# Side-chain replacements in a minibinder against a Planctomycetaceae protein

The target was a Planctomycetaceae protein annotated as "protein required for attachment to host cells", possibly a single domain of it.

Target sequence: MTDKVSIPDGAYILVADGTGGRLFSASAADDRLALTAVDVLEPDYEKHEGPSGSRPPEQTYDQTQEATFAKHAAEALNSMAYAGKFSDLVVIADPQTMGQMREVFNKAVTDRITCELPKTLVNLSKQELEQHLSNG

Starting minibinder, 70 residues: PPPVELTAAERAEFIEMANDSYGYAREDQRELQRIIFPLLRGSVTDLAESRALKRRARELHALFERKRRQ

Predicted starting complex, target first:
């Protein structure tokens, strides 16, 4: 019998893939998991507000964009950990994004990670995430 | 001049909208996030512009939520 994911009350939960990230805080009372959106992680924090109407840059090496997002996501979590925003972190991401973020996470983040789930769940609704993590 | 500040309630509202957008079609997600992230990242300094962006975000969110539920 596999243990369910244990989510401490008040934990932050990062749900990411190579294109986006969502950050929640968890309430885990009365055998119910409720997620509240705390933040959302933008893939290219400064480019989306650049000159509108510019030619698109050369597209996309998908891997390059995904690695850039993973770095920015990890840097955001590093900043939040430094600021004391969370004591426990659950990371949910596909294995490639997770590995890329792990190379950038500082010790403040890694010391607070209580669980890593190598799954791609970024496009689930909040209710679907709550159900998935309660069963899981 | 200081940016127009979001209230705590407004900040929570727009974070929730941005979170919802990950379930939308890609073009709808981009359209809503393009408005929301400037509000969250650093409010514009012009009050009228800030109000217009907030109204547009709320309108798009309502539209895309109806679209998703169908």
């Amino acid at each position: 019998m596999t243990d369910k994911v244990s989510i401490p009350d008040g934990a932050y939960i990062l749900v990411a893939d190579g294109t986006g990230g969502r950050l929640f805080s968890a309430s885990a009372a009365d055998d119910r998991l409720a997620l509240t959106a705390v933040d959302v992680l933008e893939p290219d924090y400064e480019k989306h507000e650049g000159p509108s109407g510019s030619r698109p840059p050369e597209q996309t090496y998908d891997q390059t964009q995904e690695a850039t997002f993973a770095k920015h996501a990890a840097e955001a979590l590093n900043s939040m950990a430094y600021a004391g925003k969370f004591s426990d972190l659950v990371v949910i991401a596909d294995p490639q994004t997770m590995g890329q973020m792990r190379e950038v996470f500082n010790k403040a983040v890694t010391d607070r990670i209580t669980c890593e789930l190598p799954k791609t769940l970024v496009n689930l609704s909040k209710q679907e995430l709550e159900q998935h993590l309660s069963n899981g | 001049p200081p940016p127009v500040e979001l209230t705590a309630a407004e900040r929570a509202e727009f974070i929730e909208m941005a979170n919802d957008s990950y379930g939308y079609a890609r073009e709808d997600q981009r359209e809503l996030q393009r408005i929301i992230f400037p509000l969250l990242r650093g409010s514009v300094t012009d009050l009228a512009e800030s109000r217009a962006l907030k109204r547009r975000a709320r309108e798009l969110h309502a539209l895309f939520e109806r679209k998703r539920r169908q």

The site centred on the target's strands at Gly20 to Phe24 and Ala37 to Leu41, bordered by Glu42, the loop from Val122 to Ser125, and helical Lys126. The binder's first helix laid Ile15, Ala18, Asn19 and Tyr22 against the strands, while its second helix contributed Phe37 and Arg41.

Every structure and every effect on binding described here came from computation, not experiment. Each round made replacements in the parent, the best design up to that point, and was judged against it.

## Round 1: Y22S

Y22S, in the first helix, ranked worse than the starting design. The binder's Tyr22 had rested against target Gly20, Arg22, Val40 and Val122 and hydrogen-bonded to the backbone of Leu41. Serine kept only the contact with Arg22, probably because it was too short to span the strands and the neighbouring loop. Tyrosine stayed.

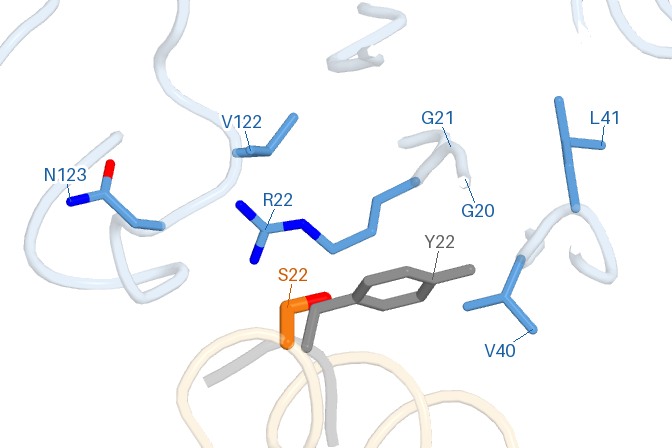
Y22S, with the old side chain in gray, the new one in orange, and target residues including Gly20, Arg22, Val40 and Val122 in blue. These views use one predicted model apiece and draw its polar contacts as dashes; only those that persist from model to model count as bonds in the text.

## Round 2: I15M and F37I

Together, I15M and F37I were expected to hurt binding badly. In the parent, Ile15 lay along target Ala37, Val38 and Asp39, and the binder's Phe37 covered the next stretch, Val40 to Glu42. The variant could not be placed reliably on the target and was dropped. Reshaping both hydrophobic contacts may have loosened the fit, but neither replacement could be blamed individually.

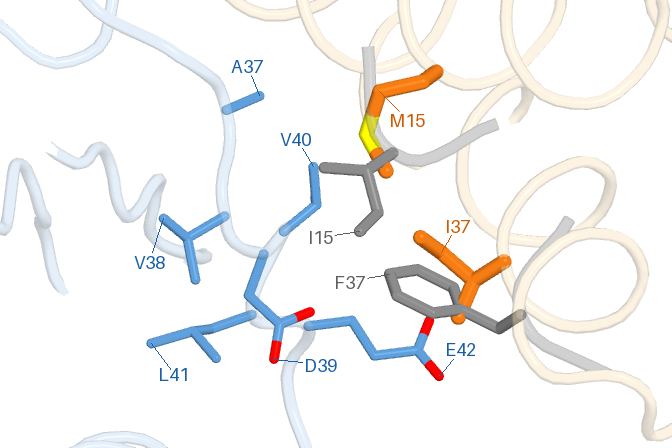
I15M and F37I beside the target segment from Ala37 to Glu42.

## Round 3: A18E

On its own, A18E ranked far worse. The methyl group of the binder's Ala18 had sat against target Val40, and with glutamate there was no dependable model of the complex. A longer, charged side chain probably suited this close hydrophobic contact poorly, especially with target Asp39 nearby. Alanine was retained.

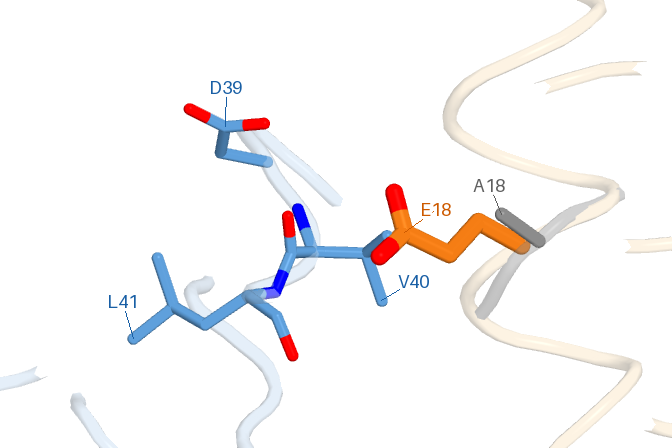
A18E laid onto the parent's pose, near target Asp39, Val40 and Leu41.

## Round 4: Y22M and F37I

The pair Y22M and F37I ranked far worse and was discarded. It removed an aromatic ring from each interface helix, both of which had touched target Val40, and no convincing binding arrangement emerged. Flexible methionine and branched isoleucine may have been poor substitutes for broad, flat rings, though their effects were not separated.

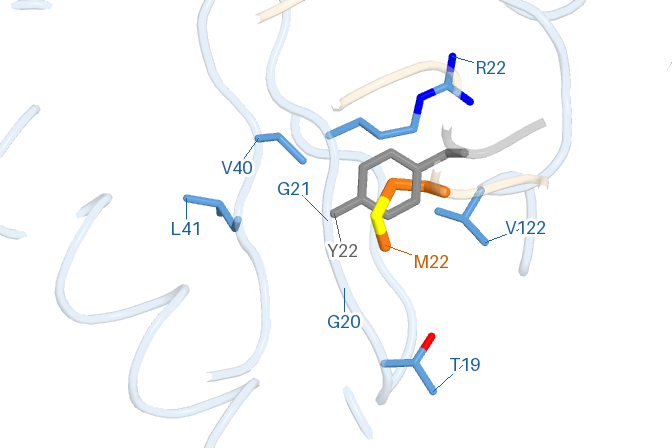
Y22M among target residues including Gly20, Arg22, Val40 and Val122.

## Round 5: I15E and F37R

Combining I15E with F37R was expected to hurt greatly, so the starting design remained the parent. The two hydrophobic side chains that had covered target Ala37 through Glu42 became charged, and the binder's position became uncertain. Arginine might in principle have paired with target Glu42, but any such benefit was plausibly outweighed by lost packing and the cost of burying charge.

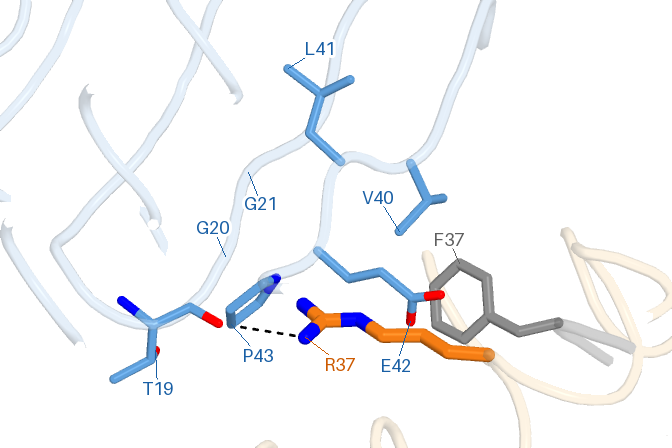
F37R with the target's Val40 to Pro43 and Thr19 to Gly21.

## Round 6: N19Q

N19Q, in the first helix, ranked better. The binder's Asn19 had hydrogen-bonded to target Arg22 and made contact with Arg22, Phe24 and Ala37. Glutamine gave up that hydrogen bond in this model but kept the packing, extended it to Val40, and formed hydrogen bonds to the backbone of target Leu23 and Asp39.

The extra methylene apparently let the amide reach the main chain of both strands, giving a polar group partners within the interface. Gln19 was carried forward.

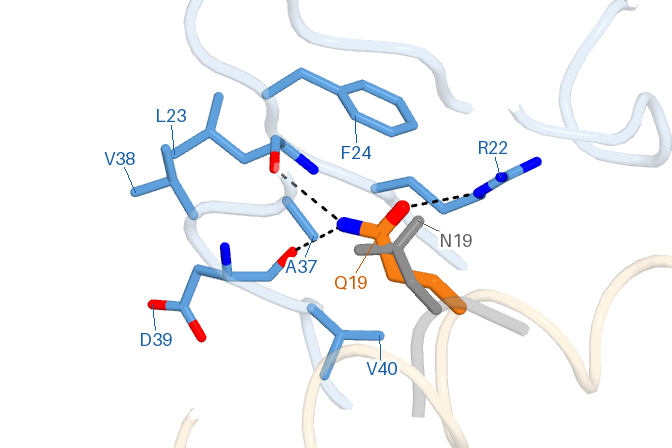
N19Q with target Arg22 to Phe24 and Ala37 to Val40.

## Round 7: E16Y, Y22V and R26Y

The triple replacement E16Y, Y22V and R26Y ranked far worse than the new parent. The binder's Glu16 had formed a salt bridge with target Lys126, its Tyr22 had spanned the strands and Val122, and its loop residue Arg26 had only grazed target Thr19. The variant gave no trustworthy pose and was set aside. Shortening position 22 was a reasonable suspect after round 1, but the other replacements could have contributed.

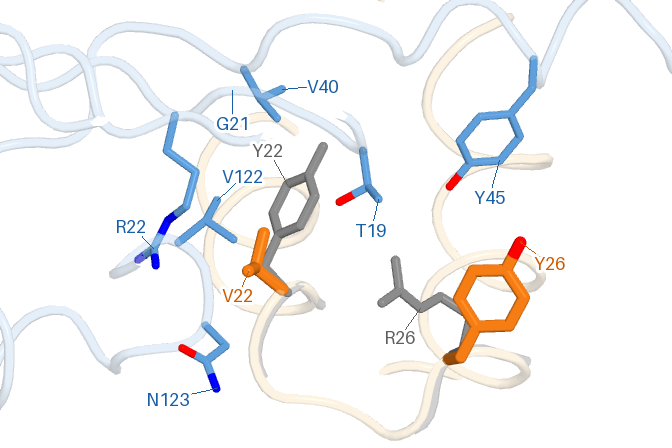
Y22V and R26Y laid onto the parent's pose, with target residues including Thr19, Arg22, Tyr45 and Val122.

## Round 8: Q19M

Q19M was expected to hurt binding severely. Methionine touched the same target residues as glutamine, namely Arg22, Phe24, Ala37 and Val40, but could not reproduce the hydrogen bonds to the Leu23 and Asp39 backbone. The binder's Tyr22 also lost contact with target Val122.

Because the two side chains are similar in length, this comparison suggested that the amide's hydrogen bonds mattered well beyond filling space. Gln19 stayed.

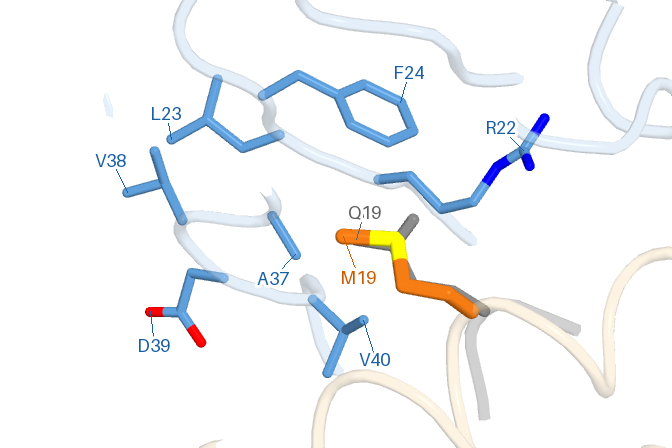
Q19M beside target residues including Leu23, Phe24, Asp39 and Val40.

## Round 9: A18E and Y22W

With A18E and Y22W, the design ranked far worse. The binder shifted on the target: Glu18 still met target Val40, while Trp22 gained contact with Gly21 and lost Val40. The binder's Ile15 came away from target Val38 and Asp39, and its Gln19 lost the hydrogen bond to the Leu23 backbone.

A new salt bridge from binder Arg11 to target Asp39 did not compensate. Added bulk may have displaced the helix, but A18E had already done badly alone, so tryptophan's own effect remained unknown. Neither was kept.

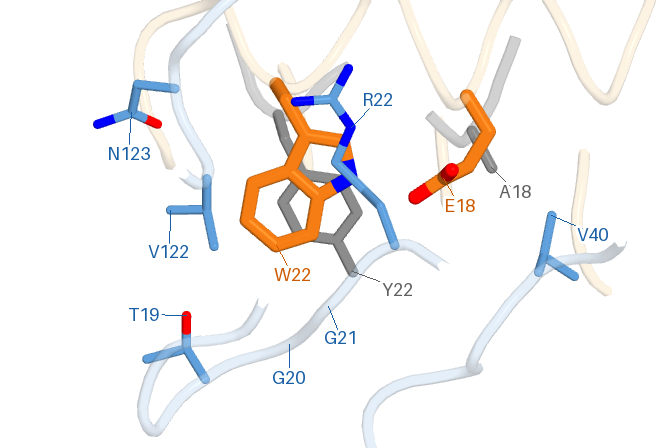
Y22W and A18E near target Gly20, Gly21, Arg22, Val40 and Val122.

## Round 10: E16L and F37L

E16L with F37L ranked worse, leaving the parent unchanged. The binder's Leu16 could not maintain the salt bridge to target Lys126 and merely brushed Ala37. Its Phe37 had covered target Val40 through Pro43, whereas leucine reached only Glu42. The binder moved, and its Tyr22 picked up a hydrogen bond to the target's Gly21 backbone. Either the missing charge pair or the reduced packing could have explained the decline.

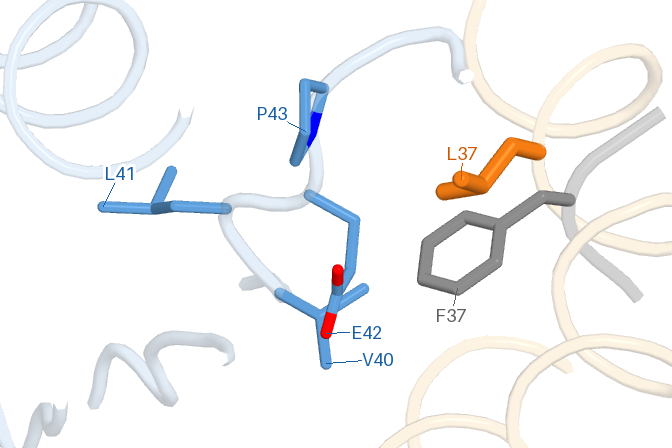
F37L alongside target Val40, Leu41, Glu42 and Pro43.

## Round 11: Y22F and G23T

The neighbouring replacements Y22F and G23T were expected to help. The binder's Phe22 kept a ring against target Gly20, Arg22 and Val122, though no longer against Val40. Its Gly23 had just brushed target Asn123, and threonine extended that light contact to Leu124 and Ser125. Elsewhere, binder Phe37 lost contact with target Leu41.

The tyrosine hydroxyl thus seemed dispensable, but these contacts did not clearly explain the gain. Replacing a flexible glycine may have steadied the end of the helix. Both replacements entered the parent, with the credit undivided.

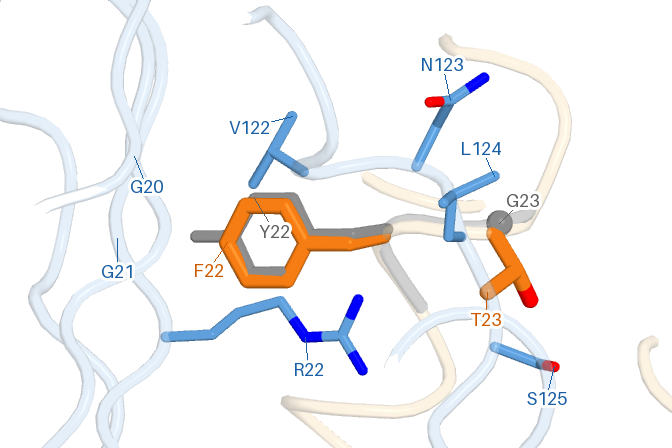
Y22F and G23T with target Gly20 to Arg22 and Val122 to Ser125.

## Round 12: A25S and E59R

A25S and E59R left the ranking about the same. Binder position 25, in the loop after the first helix, and position 59, in the third helix, made no persistent contact with the target before or after. That probably accounted for the neutral result, and neither replacement was adopted.

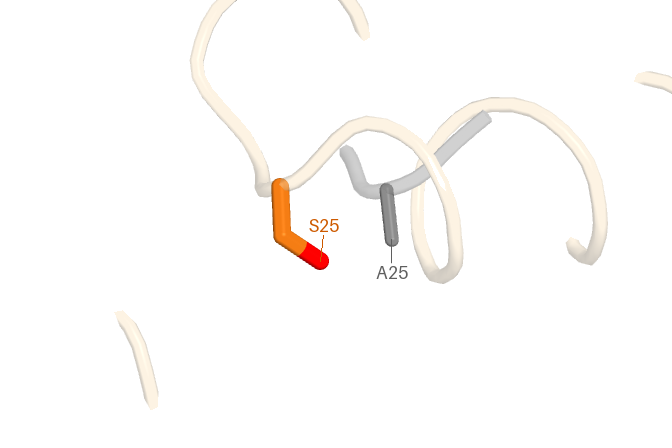
A25S, with no target residue near enough to be drawn.

## Round 13: F22D

The single replacement F22D ranked far worse. Aspartate put a short, charged group where the binder's ring had lain against target Gly20, Arg22 and Val122, and no reliable complex was predicted. Despite its positive charge, target Arg22 seemed to serve this position mainly as a packing surface. Phenylalanine stayed.

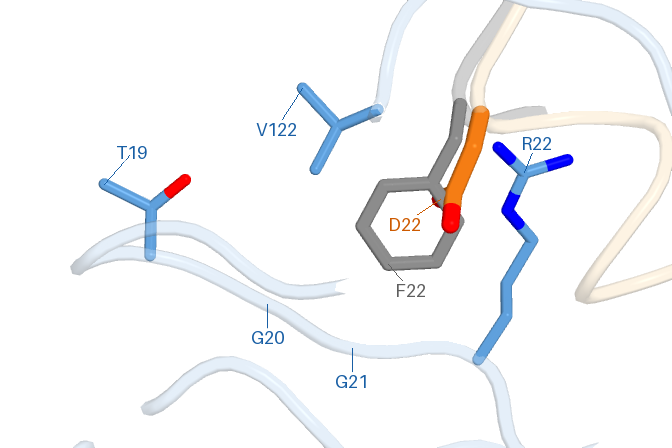
F22D near target Thr19 to Arg22 and Val122.

## Round 14: R26G, R30Y and F37Y

Taken together, R26G, R30Y and F37Y ranked better. In the binder's loop, glycine gave up Arg26's glancing contact with target Thr19. In the second helix, Arg30 had scarcely reached target Tyr45, whereas Tyr30 both leaned on and hydrogen-bonded to target Glu49. The binder's Tyr37 preserved the ring contacts with target Val40 and Glu42 and added Pro43.

Tyrosine offers a flat face with a polar tip, which plausibly suited this partly charged edge of the site. No variant isolated any of the three replacements, and all were carried forward.

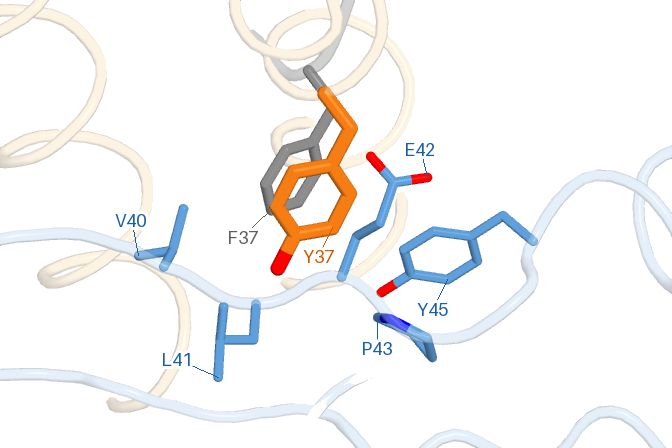
F37Y beside target Val40 to Pro43 and Tyr45.

## Round 15: T23Q, Q29S and R34Y

The combination of T23Q, Q29S and R34Y was expected to hurt a great deal. In this parent, Thr23 rested against target Ser125, Arg34 in the second helix formed a salt bridge with target Glu49, and Gln29 had no lasting target contact. The variant could not be positioned with confidence and was dropped. Losing the salt bridge or the compact threonine seemed likelier causes than the change at position 29.

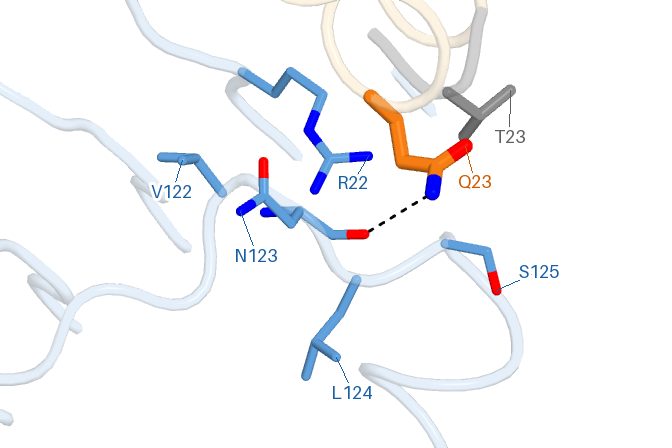
T23Q with target Arg22 and Val122 to Ser125.

## Round 16: Q19V and F22K

Q19V plus F22K ranked far worse and was not retained. The parent's Gln19 now hydrogen-bonded to target Arg22 as well as to the Leu23 and Asp39 backbone, bonds that a valine side chain cannot make. Lysine removed the binder's Phe22 ring and introduced a positive charge where that ring had met target Arg22. Either could have been damaging, but there was no credible pose in which to inspect them.

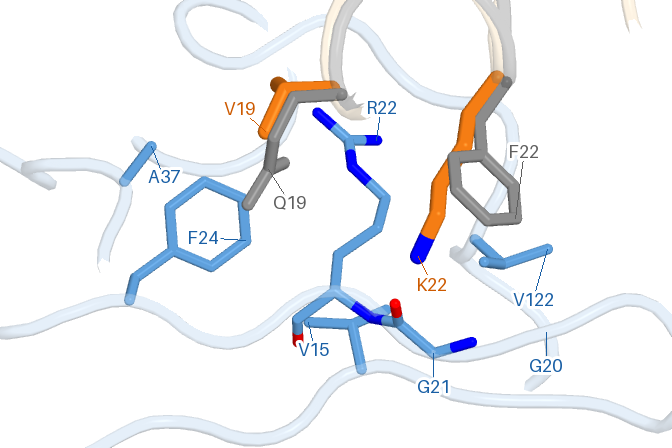
Q19V and F22K laid onto the parent's pose, with target residues including Arg22, Phe24, Ala37 and Val122.

## Round 17: A18G and R41A

A18G and R41A together were expected to hurt. Without its methyl group, binder position 18 hardly reached target Val40, and alanine at position 41 abolished the salt bridge to target Glu42. Glycine may also have loosened the first helix. A new backbone hydrogen bond between binder Phe22 and target Asn123 did not make up the difference, and the parent stood.

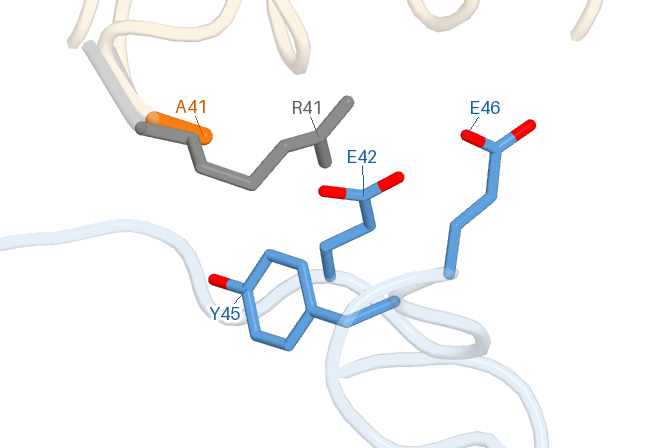
R41A near target Glu42, Tyr45 and Glu46.

## Round 18: I15W

I15W ranked far worse. The binder's Ile15 had fitted along target Ala37, Val38 and Asp39, and with tryptophan the prediction found no well-defined placement. The large indole was probably difficult to accommodate between helix and strand. Isoleucine was kept.

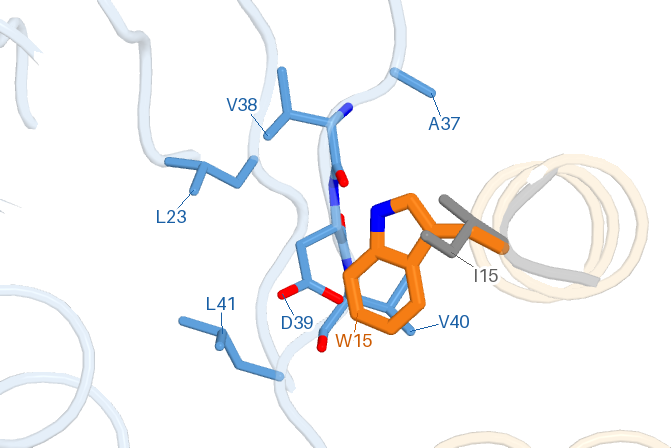
I15W laid onto the parent's pose, beside target Leu23 and Ala37 to Leu41.

## The final design

The best design came from round 14 and carried N19Q, Y22F, G23T, R26G, R30Y and F37Y. It ranked far better than the start, and its interface was predicted with confidence.

Final sequence: PPPVELTAAERAEFIEMAQDSFTYAGEDQYELQRIIYPLLRGSVTDLAESRALKRRARELHALFERKRRQ

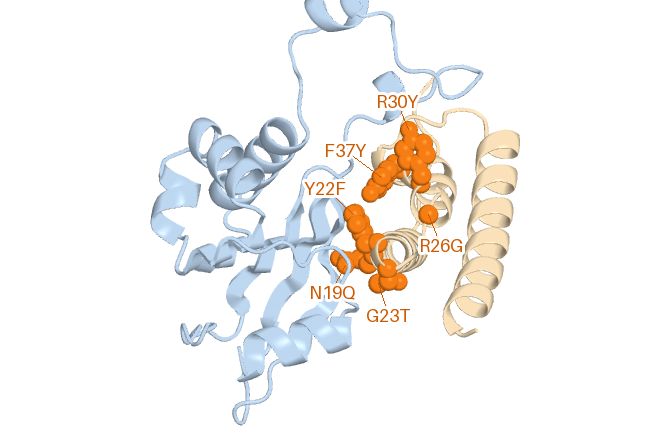
The whole final complex, with the target in pale blue, the binder in pale orange, and side chains that differ from the start as orange spheres.

## What this target wants from a binder

The predictions favored a first helix fitted closely to the target's strands. It carried a medium-sized hydrophobic residue, Ile15, along target Ala37 to Asp39, and a small one, Ala18, against Val40. Glutamine at binder position 19, reaching the backbone of both strands, was the only gain traced to a single replacement. Position 22 did best with phenylalanine or tyrosine against target Gly20, Arg22 and Val122, with the binder's Thr23 beside target Ser125.

On the second helix, the favored design placed an aromatic ring at position 37 over target Val40, Glu42 and Pro43. It also met the target's acidic residues, pairing Arg41 with Glu42 and both Tyr30 and Arg34 with Glu49. These preferences were less certain, since they came from combined replacements.

The clearest things to avoid in the binder were tryptophan at 15, glutamate at 18, a nonpolar substitute for the amide at 19, and a small or acidic residue at 22. Designs that gave up the ring at 37, or the salt bridges from Glu16, Arg34 or Arg41, also ranked worse, although always alongside other changes.